# Tuning a nanobody against a DUF433 domain

How does a binder grip a surface made largely of loops, where charged side chains, exposed backbone and small nonpolar patches lie side by side? Covering a polar group costs it its water, so the binder must offer something suitable in return. A DUF433 domain-containing protein from Solibacteraceae poses this problem.

Target sequence: MSAEKRARLNEIVSADPQLMHGTPCFRGTRVPVHLLLDDLKSGATINEFLAGCPSVPRSFVEAYLELAQDLVAECVVS

Starting nanobody sequence: QVQLQESGGGLVQAGGSLRLSCAASGTDVSTVFTGWYRQAPGKEREFVATITDGGSTNYADSVKGRFTISRDNAKNTVYLQMNSLKPEDTAVYYCAVDESRGDDYRAEIAYWGQGTQVTVSS

Backbone model:
Amino acid sequence: MSAEKRARLNEIVSADPQLMHGTPCFRGTRVPVHLLLDDLKSGATINEFLAGCPSVPRSFVEAYLELAQDLVAECVVS
Amino acid sequence: QVQLQESGGGLVQAGGSLRLSCAASGTDVSTVFTGWYRQAPGKEREFVATITDGGSTNYADSVKGRFTISRDNAKNTVYLQMNSLKPEDTAVYYCAVDESRGDDYRAEIAYWGQGTQVTVSS
Repeated sequence: MSAEKRARLNEIVSADPQLMHGTPCFRGTRVPVHLLLDDLKSGATINEFLAGCPSVPRSFVEAYLELAQDLVAECVVS
Repeated sequence: QVQLQESGGGLVQAGGSLRLSCAASGTDVSTVFTGWYRQAPGKEREFVATITDGGSTNYADSVKGRFTISRDNAKNTVYLQMNSLKPEDTAVYYCAVDESRGDDYRAEIAYWGQGTQVTVSS
């Protein structure tokens, strides 16, 4: 993973052993990042997720999804 | 039932300092996740600083080294010490608590204060 993508990831996601037992959360919140995907897999919209998790900025959700796409593509193409 | 009251905002010259306070009632700040957030005109609300129930802190990169979150459990109050203020720190500052117990990821337990204005003049 490039240093640029790691820096971007660190701007939007944190993992702290004292917060949710180290579960990755959207930075500045205790909302686990997997909840976004769980909601989407269950048919919820991004808007519905954000309504349930008001501490999470929309820009973080969009950046997380874009970064996940980019990292998957890197692994496949390389 | 949970109430948060921010105070300590105001007008300050660049390079100055302010201390924000978030007095809580209906919850115990030593047992909850607490954060300071800010919103400038025309911008999305952004995280500034957080403190876990265990005392672990986290800061936005733009405020690292200048701002310090702390709490006084006896006064049930969370503070944000803001040093070396810049005009880009101008915003309404909010405190918020997440009172979720255990690992309940689906709880919508987030209480927000009314906000306090911080204005940094050049």

Residues are numbered sequentially along each chain, without an antibody numbering scheme. All structures and binding effects here are computed, not measured. A script chooses the mutations, and each design is compared with the parent sequence, meaning the best one so far.

## D103Y and E108D

In the binder's CDR3, D103 hydrogen-bonds to target H21, while E108 only grazes target G52. The design carrying D103Y and E108D is predicted to be a much looser binder than the parent sequence, and is dropped.

The model cannot place it reliably, so its contacts are unknown. A bulky tyrosine may not fit where aspartate met the histidine, but the shortened side chain at 108 could also contribute.

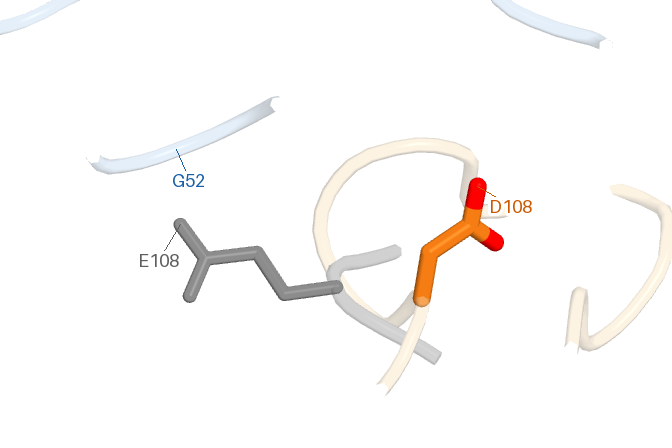
Binder E108D near target G52, with the old side chain gray, the new one orange and target residues blue. Only one of the repeated predictions is pictured each time, with dashes for its possible hydrogen bonds; some don't hold up in repeat predictions, and the text doesn't count them.

## T52N and S100Q

Binder T52, in CDR2, hydrogen-bonds to target Q18 and rests against L19; S100, in CDR3, brushes target R30. With T52N and S100Q, predicted binding goes down, and the parent sequence stays.

No dependable pose emerges. Asparagine lacks threonine's methyl group and may suit the neighboring leucine less well, though the two mutations cannot be separated.

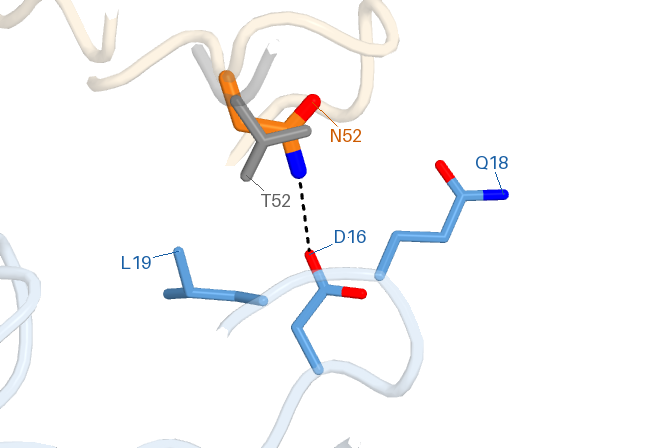
Binder T52N with target D16, Q18 and L19.

## N58D and A110E

Binder N58, in CDR2, lightly touches target S14, R27 and G28, and A110, in CDR3, has no stable contact. Introducing N58D and A110E increases predicted affinity, and both are carried forward.

D58 forms a salt bridge with target R27. E110 reaches target P54 and S55, hydrogen-bonding to the serine's side chain and backbone. Both positions gain polar partners, which plausibly outweighs the loss of the hydrogen bond between binder D103 and target H21.

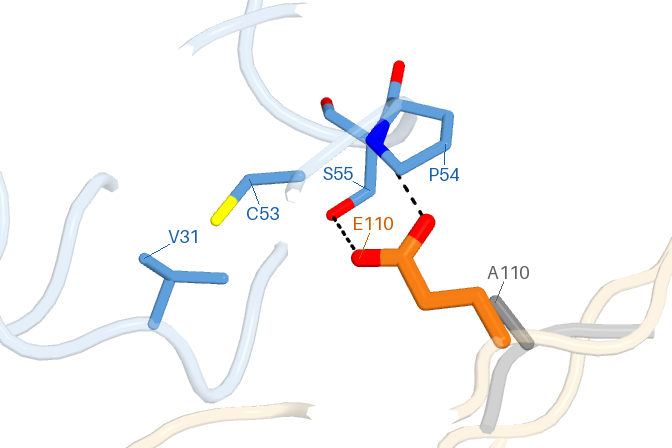
Binder A110E with target V31, C53, P54 and S55.

## D98V and A107L

In CDR3, binder D98 lies against target R30, while A107 has no lasting partner. The predicted effect of D98V with A107L is strongly positive, making this the new parent sequence.

V98 still lies against R30, and L107 stays clear of the target. Elsewhere, binder S100 gains a hydrogen bond to R30, D103 recovers its bond to target H21, and framework Y37 meets target S55, although binder T52 loses its bond to target Q18. Valine may suit the hydrocarbon stem of the arginine, or either mutation may help shape CDR3. The direct contacts do not explain so large a gain.

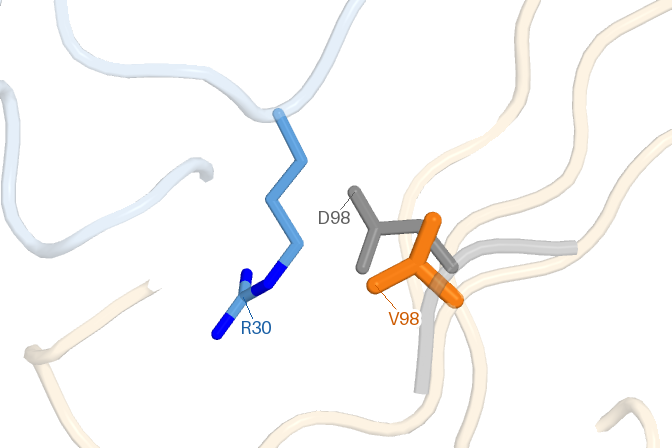
Binder D98V beside target R30.

## F33L and G102I

Binder F33, in CDR1, sits against target L19, T29 and R30; G102, in CDR3, just reaches R30. With F33L and G102I, modelled binding comes out much weaker, and neither is kept.

The binder's placement becomes uncertain. Leucine may fill the space less well than a flat ring, and isoleucine may forbid a backbone turn that glycine allows.

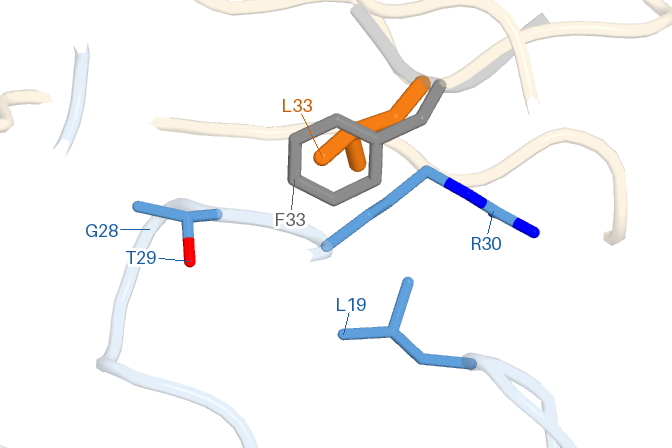
Binder F33L with target L19, G28, T29 and R30.

## S100N and I109E

Binder S100 hydrogen-bonds to target R30, while I109, also in CDR3, makes no consistent contact. The design with S100N and I109E is predicted to bind more tightly and becomes the parent sequence.

N100 keeps the hydrogen bond and also nestles against R30, suggesting that the amide fits this arginine better. E109 finds no target partner, so any contribution is probably indirect. Binder T52 and the G55 backbone gain hydrogen bonds to target Q18, while binder Y37, T52 and Y105 lose contact with target S55, L19 and R30, respectively.

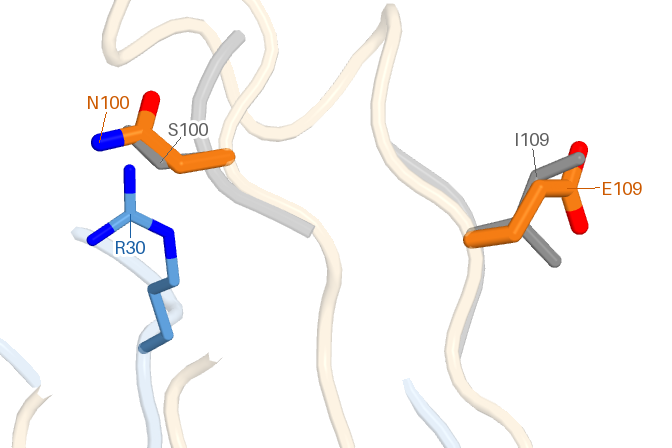
Binder S100N and I109E, with target R30.

## F33E and R106Y

Binder F33 covers target L19, G28, T29 and R30. R106, in CDR3, leans on target L35 and forms a salt bridge with D39. With F33E and R106Y, predicted binding falls sharply, so the parent sequence stands.

There is no trustworthy pose to inspect. Glutamate would bring charge into a partly nonpolar patch, and tyrosine cannot supply the salt bridge; either could be costly.

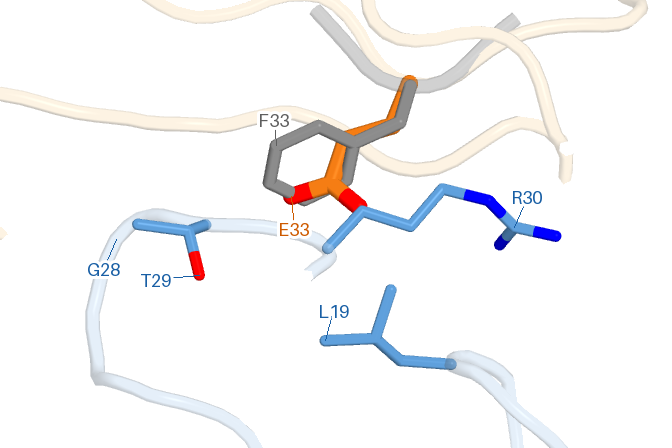
Binder F33E, laid onto the parent's pose, with target L19, G28, T29 and R30.

## S56T and D58N

In CDR2, binder S56 hydrogen-bonds to target D16 and, through its backbone, to Q18; D58 pairs with target R27. Introducing S56T and D58N decreases predicted affinity, and the design is set aside.

T56 bonds to Q18 but no longer to D16, and N58 offers R27 only a neutral hydrogen bond. Binder T52 and G55 also give up contacts with Q18. The lost charge pairing and a threonine methyl disturbing the loop are both plausible causes.

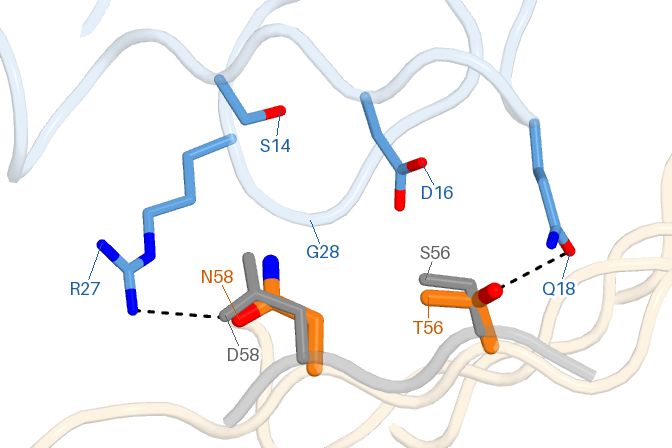
Binder S56T and D58N with target S14, D16, Q18, R27 and G28.

## F33P and R106A

Binder F33 contacts target L19 and the G28 to R30 stretch, while R106 engages target L35 and D39. The predicted effect of F33P with R106A is strongly negative, and both are discarded.

The model settles on no reliable arrangement. Proline removes the aromatic ring and constrains the backbone, while alanine removes both reach and charge, so two contact points probably suffer together.

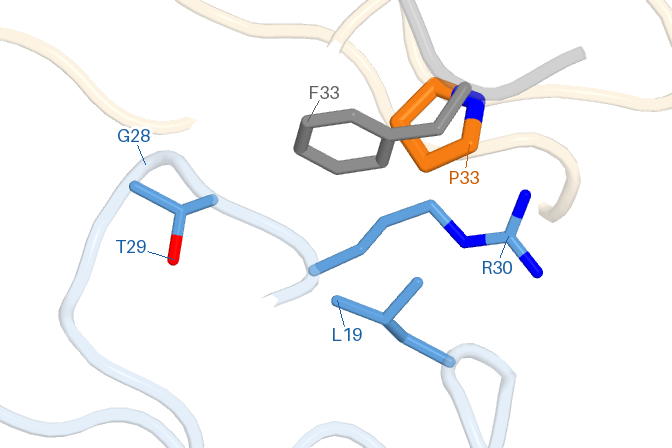
Binder F33P with target L19, G28, T29 and R30.

## N100L and Y105S

Binder N100 hydrogen-bonds to target R30. Y105, in CDR3, lies against target V31, L35 and C53 and bonds to the G52 backbone. With N100L and Y105S, computed binding comes out weaker, leaving the parent sequence in place.

L100 touches R30 but cannot hydrogen-bond through its side chain. S105 contacts only target P32, and binder D103 loosens against target M20 and H21. Serine is probably too short to copy tyrosine, which covers a nonpolar patch while its hydroxyl can reach a polar partner.

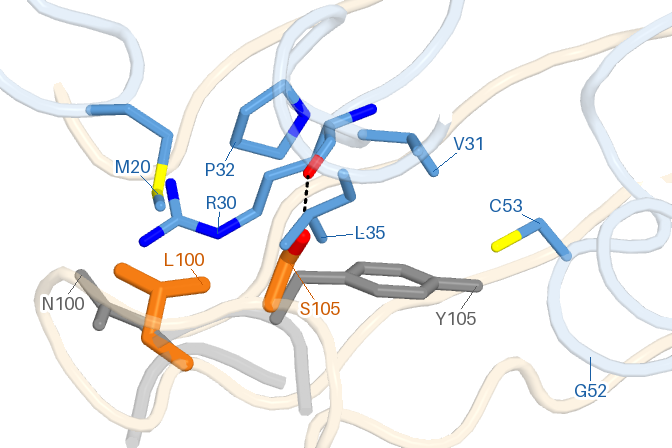
Binder Y105S and N100L with target M20, R30, V31, P32, L35, G52 and C53.

## F33L and D104T

Binder F33 rests on target L19, G28, T29 and R30, while D104, in CDR3, skims target M20. The design with F33L and D104T is predicted to be a far looser binder and is not kept.

L33 retains all those partners except G28, and T104 brushes M20 and R30. Neighboring binder D103 loses its salt bridge to R30 and its close fit against target M20 and H21. Leucine has now appeared in two much poorer designs, which casts suspicion on it, but a disturbed CDR3 could also explain this result.

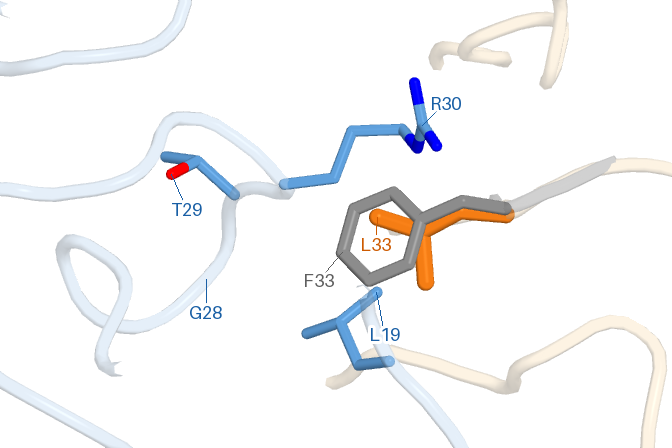
Binder F33L beside target L19, G28, T29 and R30.

## D103P and D104L

Binder D103 fits against target M20 and H21, hydrogen-bonds to H21 and forms a salt bridge with R30; D104 lightly touches M20. With D103P and D104L, predicted binding drops steeply, and the parent sequence remains.

The pose is too uncertain to read. Removing both carboxylates leaves these positions nothing to offer the arginine, and proline may also bend the loop out of shape.

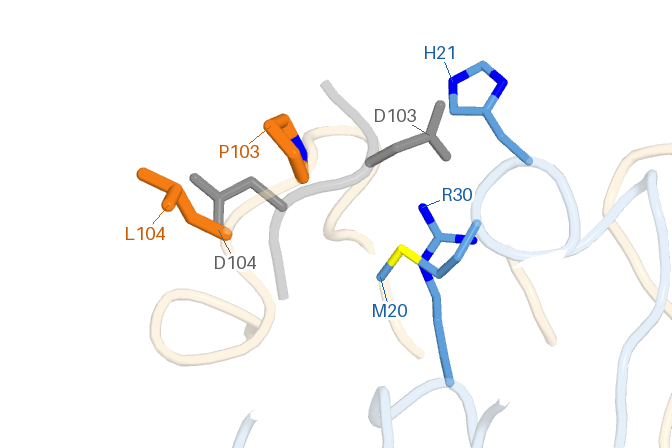
Binder D103P and D104L, laid onto the parent's pose, with target M20, H21 and R30.

## Y59F and R106K

Binder Y59, in CDR2, bonds to target R27 through its backbone, and R106 contacts target L35 and D39. Introducing Y59F and R106K leaves predicted affinity essentially unchanged, so the parent sequence is retained.

F59 keeps the backbone bond, which needs no hydroxyl. K106 preserves both the L35 contact and the D39 salt bridge, suggesting that a long, positive side chain suffices. Binder F33 loses touch with target G28, so that contact alone appears dispensable.

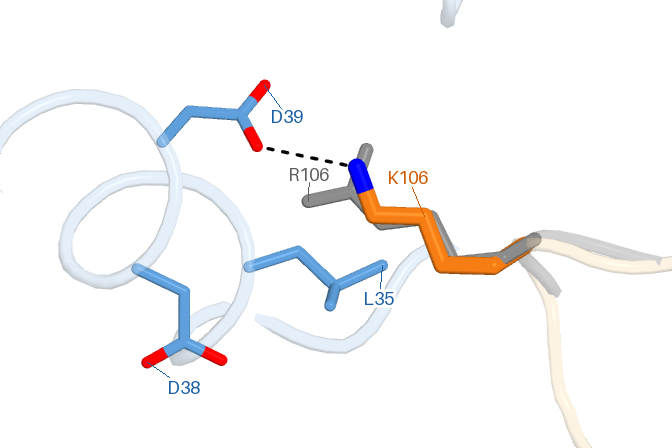
Binder R106K with target L35, D38 and D39.

## N100W and E108A

Binder N100 and E108 both lie against target R30, the first making a hydrogen bond and the second now a salt bridge. The predicted effect of N100W with E108A is strongly negative, and neither is adopted.

W100 touches R30 without a hydrogen bond, and A108 hardly reaches it. Binder T52 and G55 also lose contacts with target Q18. Added bulk apparently cannot replace the arginine's polar partners.

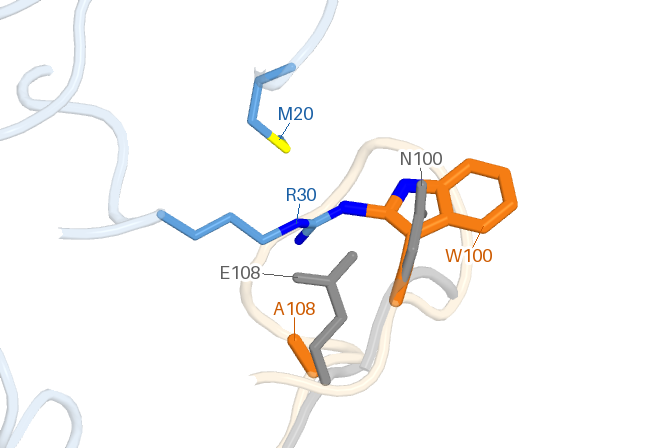
Binder N100W and E108A with target M20 and R30.

## G55H and D103A

Binder G55, in CDR2, makes a backbone hydrogen bond to target Q18, while D103 engages target M20, H21 and R30. With G55H and D103A, modelled binding comes out weaker, and the design is dropped.

H55 only grazes Q18, and A103 loses the aspartate's hydrogen bond and salt bridge. Binder Y105 also slips away from target G52 and C53. New backbone bonds, from binder G54 to Q18 and from G102 to R30, may soften the loss.

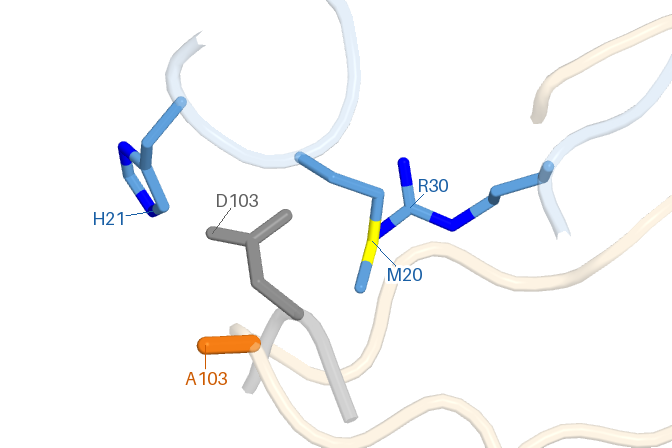
Binder D103A with target M20, H21 and R30.

## D104E and E110S

Binder D104 brushes target M20, while E110 lies along target P54 and S55 and hydrogen-bonds to the serine. The design with D104E and E110S is predicted to bind far more loosely and is not carried forward.

E104 makes only glancing contact with target M20 and H21. S110 scarcely reaches P54 and loses the bonds to S55, while binder T52 and G55 let go of target Q18. Serine's short reach is a likely cause, though lengthening residue 104 may contribute.

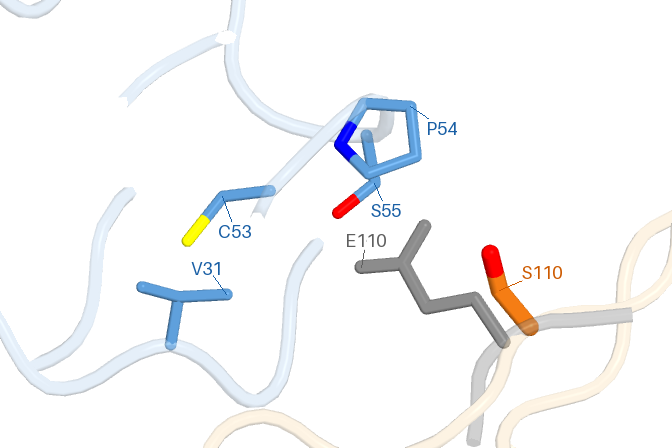
Binder E110S with target V31, C53, P54 and S55.

## What this target wants from a binder

The best design overall combines N58D, D98V, S100N, A107L, I109E and A110E. It is predicted to bind far better than the starting nanobody, with a confidently modelled interface.

Final sequence: QVQLQESGGGLVQAGGSLRLSCAASGTDVSTVFTGWYRQAPGKEREFVATITDGGSTDYADSVKGRFTISRDNAKNTVYLQMNSLKPEDTAVYYCAVVENRGDDYRLEEEYWGQGTQVTVSS

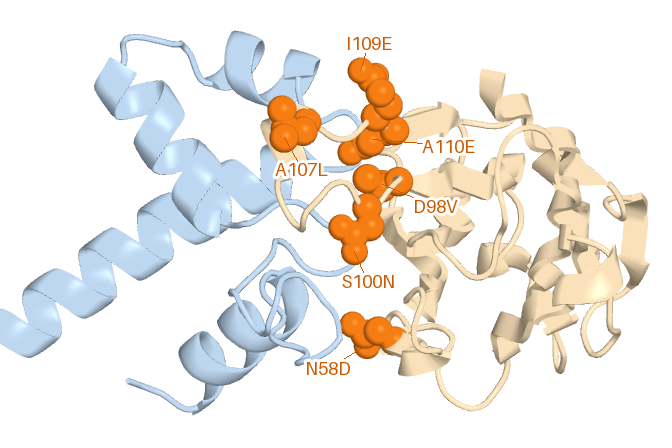
The final complex, with the target pale blue, the binder pale orange and side chains that differ from the start as orange spheres.

The predictions favor surrounding target R30 with complementary binder side chains: a nonpolar valine at 98, an amide at 100, and acids at 103 and 108, with D103 also bonding to target H21. They favor an acid at binder 58 for target R27, a long glutamate at 110 for target S55, and arginine or lysine at 106 for target L35 and D39.

Binder aromatics F33 and Y105 appear suited to the patches around target L19 and V31. Small CDR2 residues T52, G55 and S56 hold target Q18, while framework Y37, E44, R45, F47 and W112, never varied here, extend the interface.

The predictions argue against shrinking or replacing those two aromatics, removing the polar partners of target R30, shortening binder E110, or altering the G102 to D104 stretch of CDR3. Because every design changes two positions, these preferences are inferences from pairs, and no single mutation's effect is established.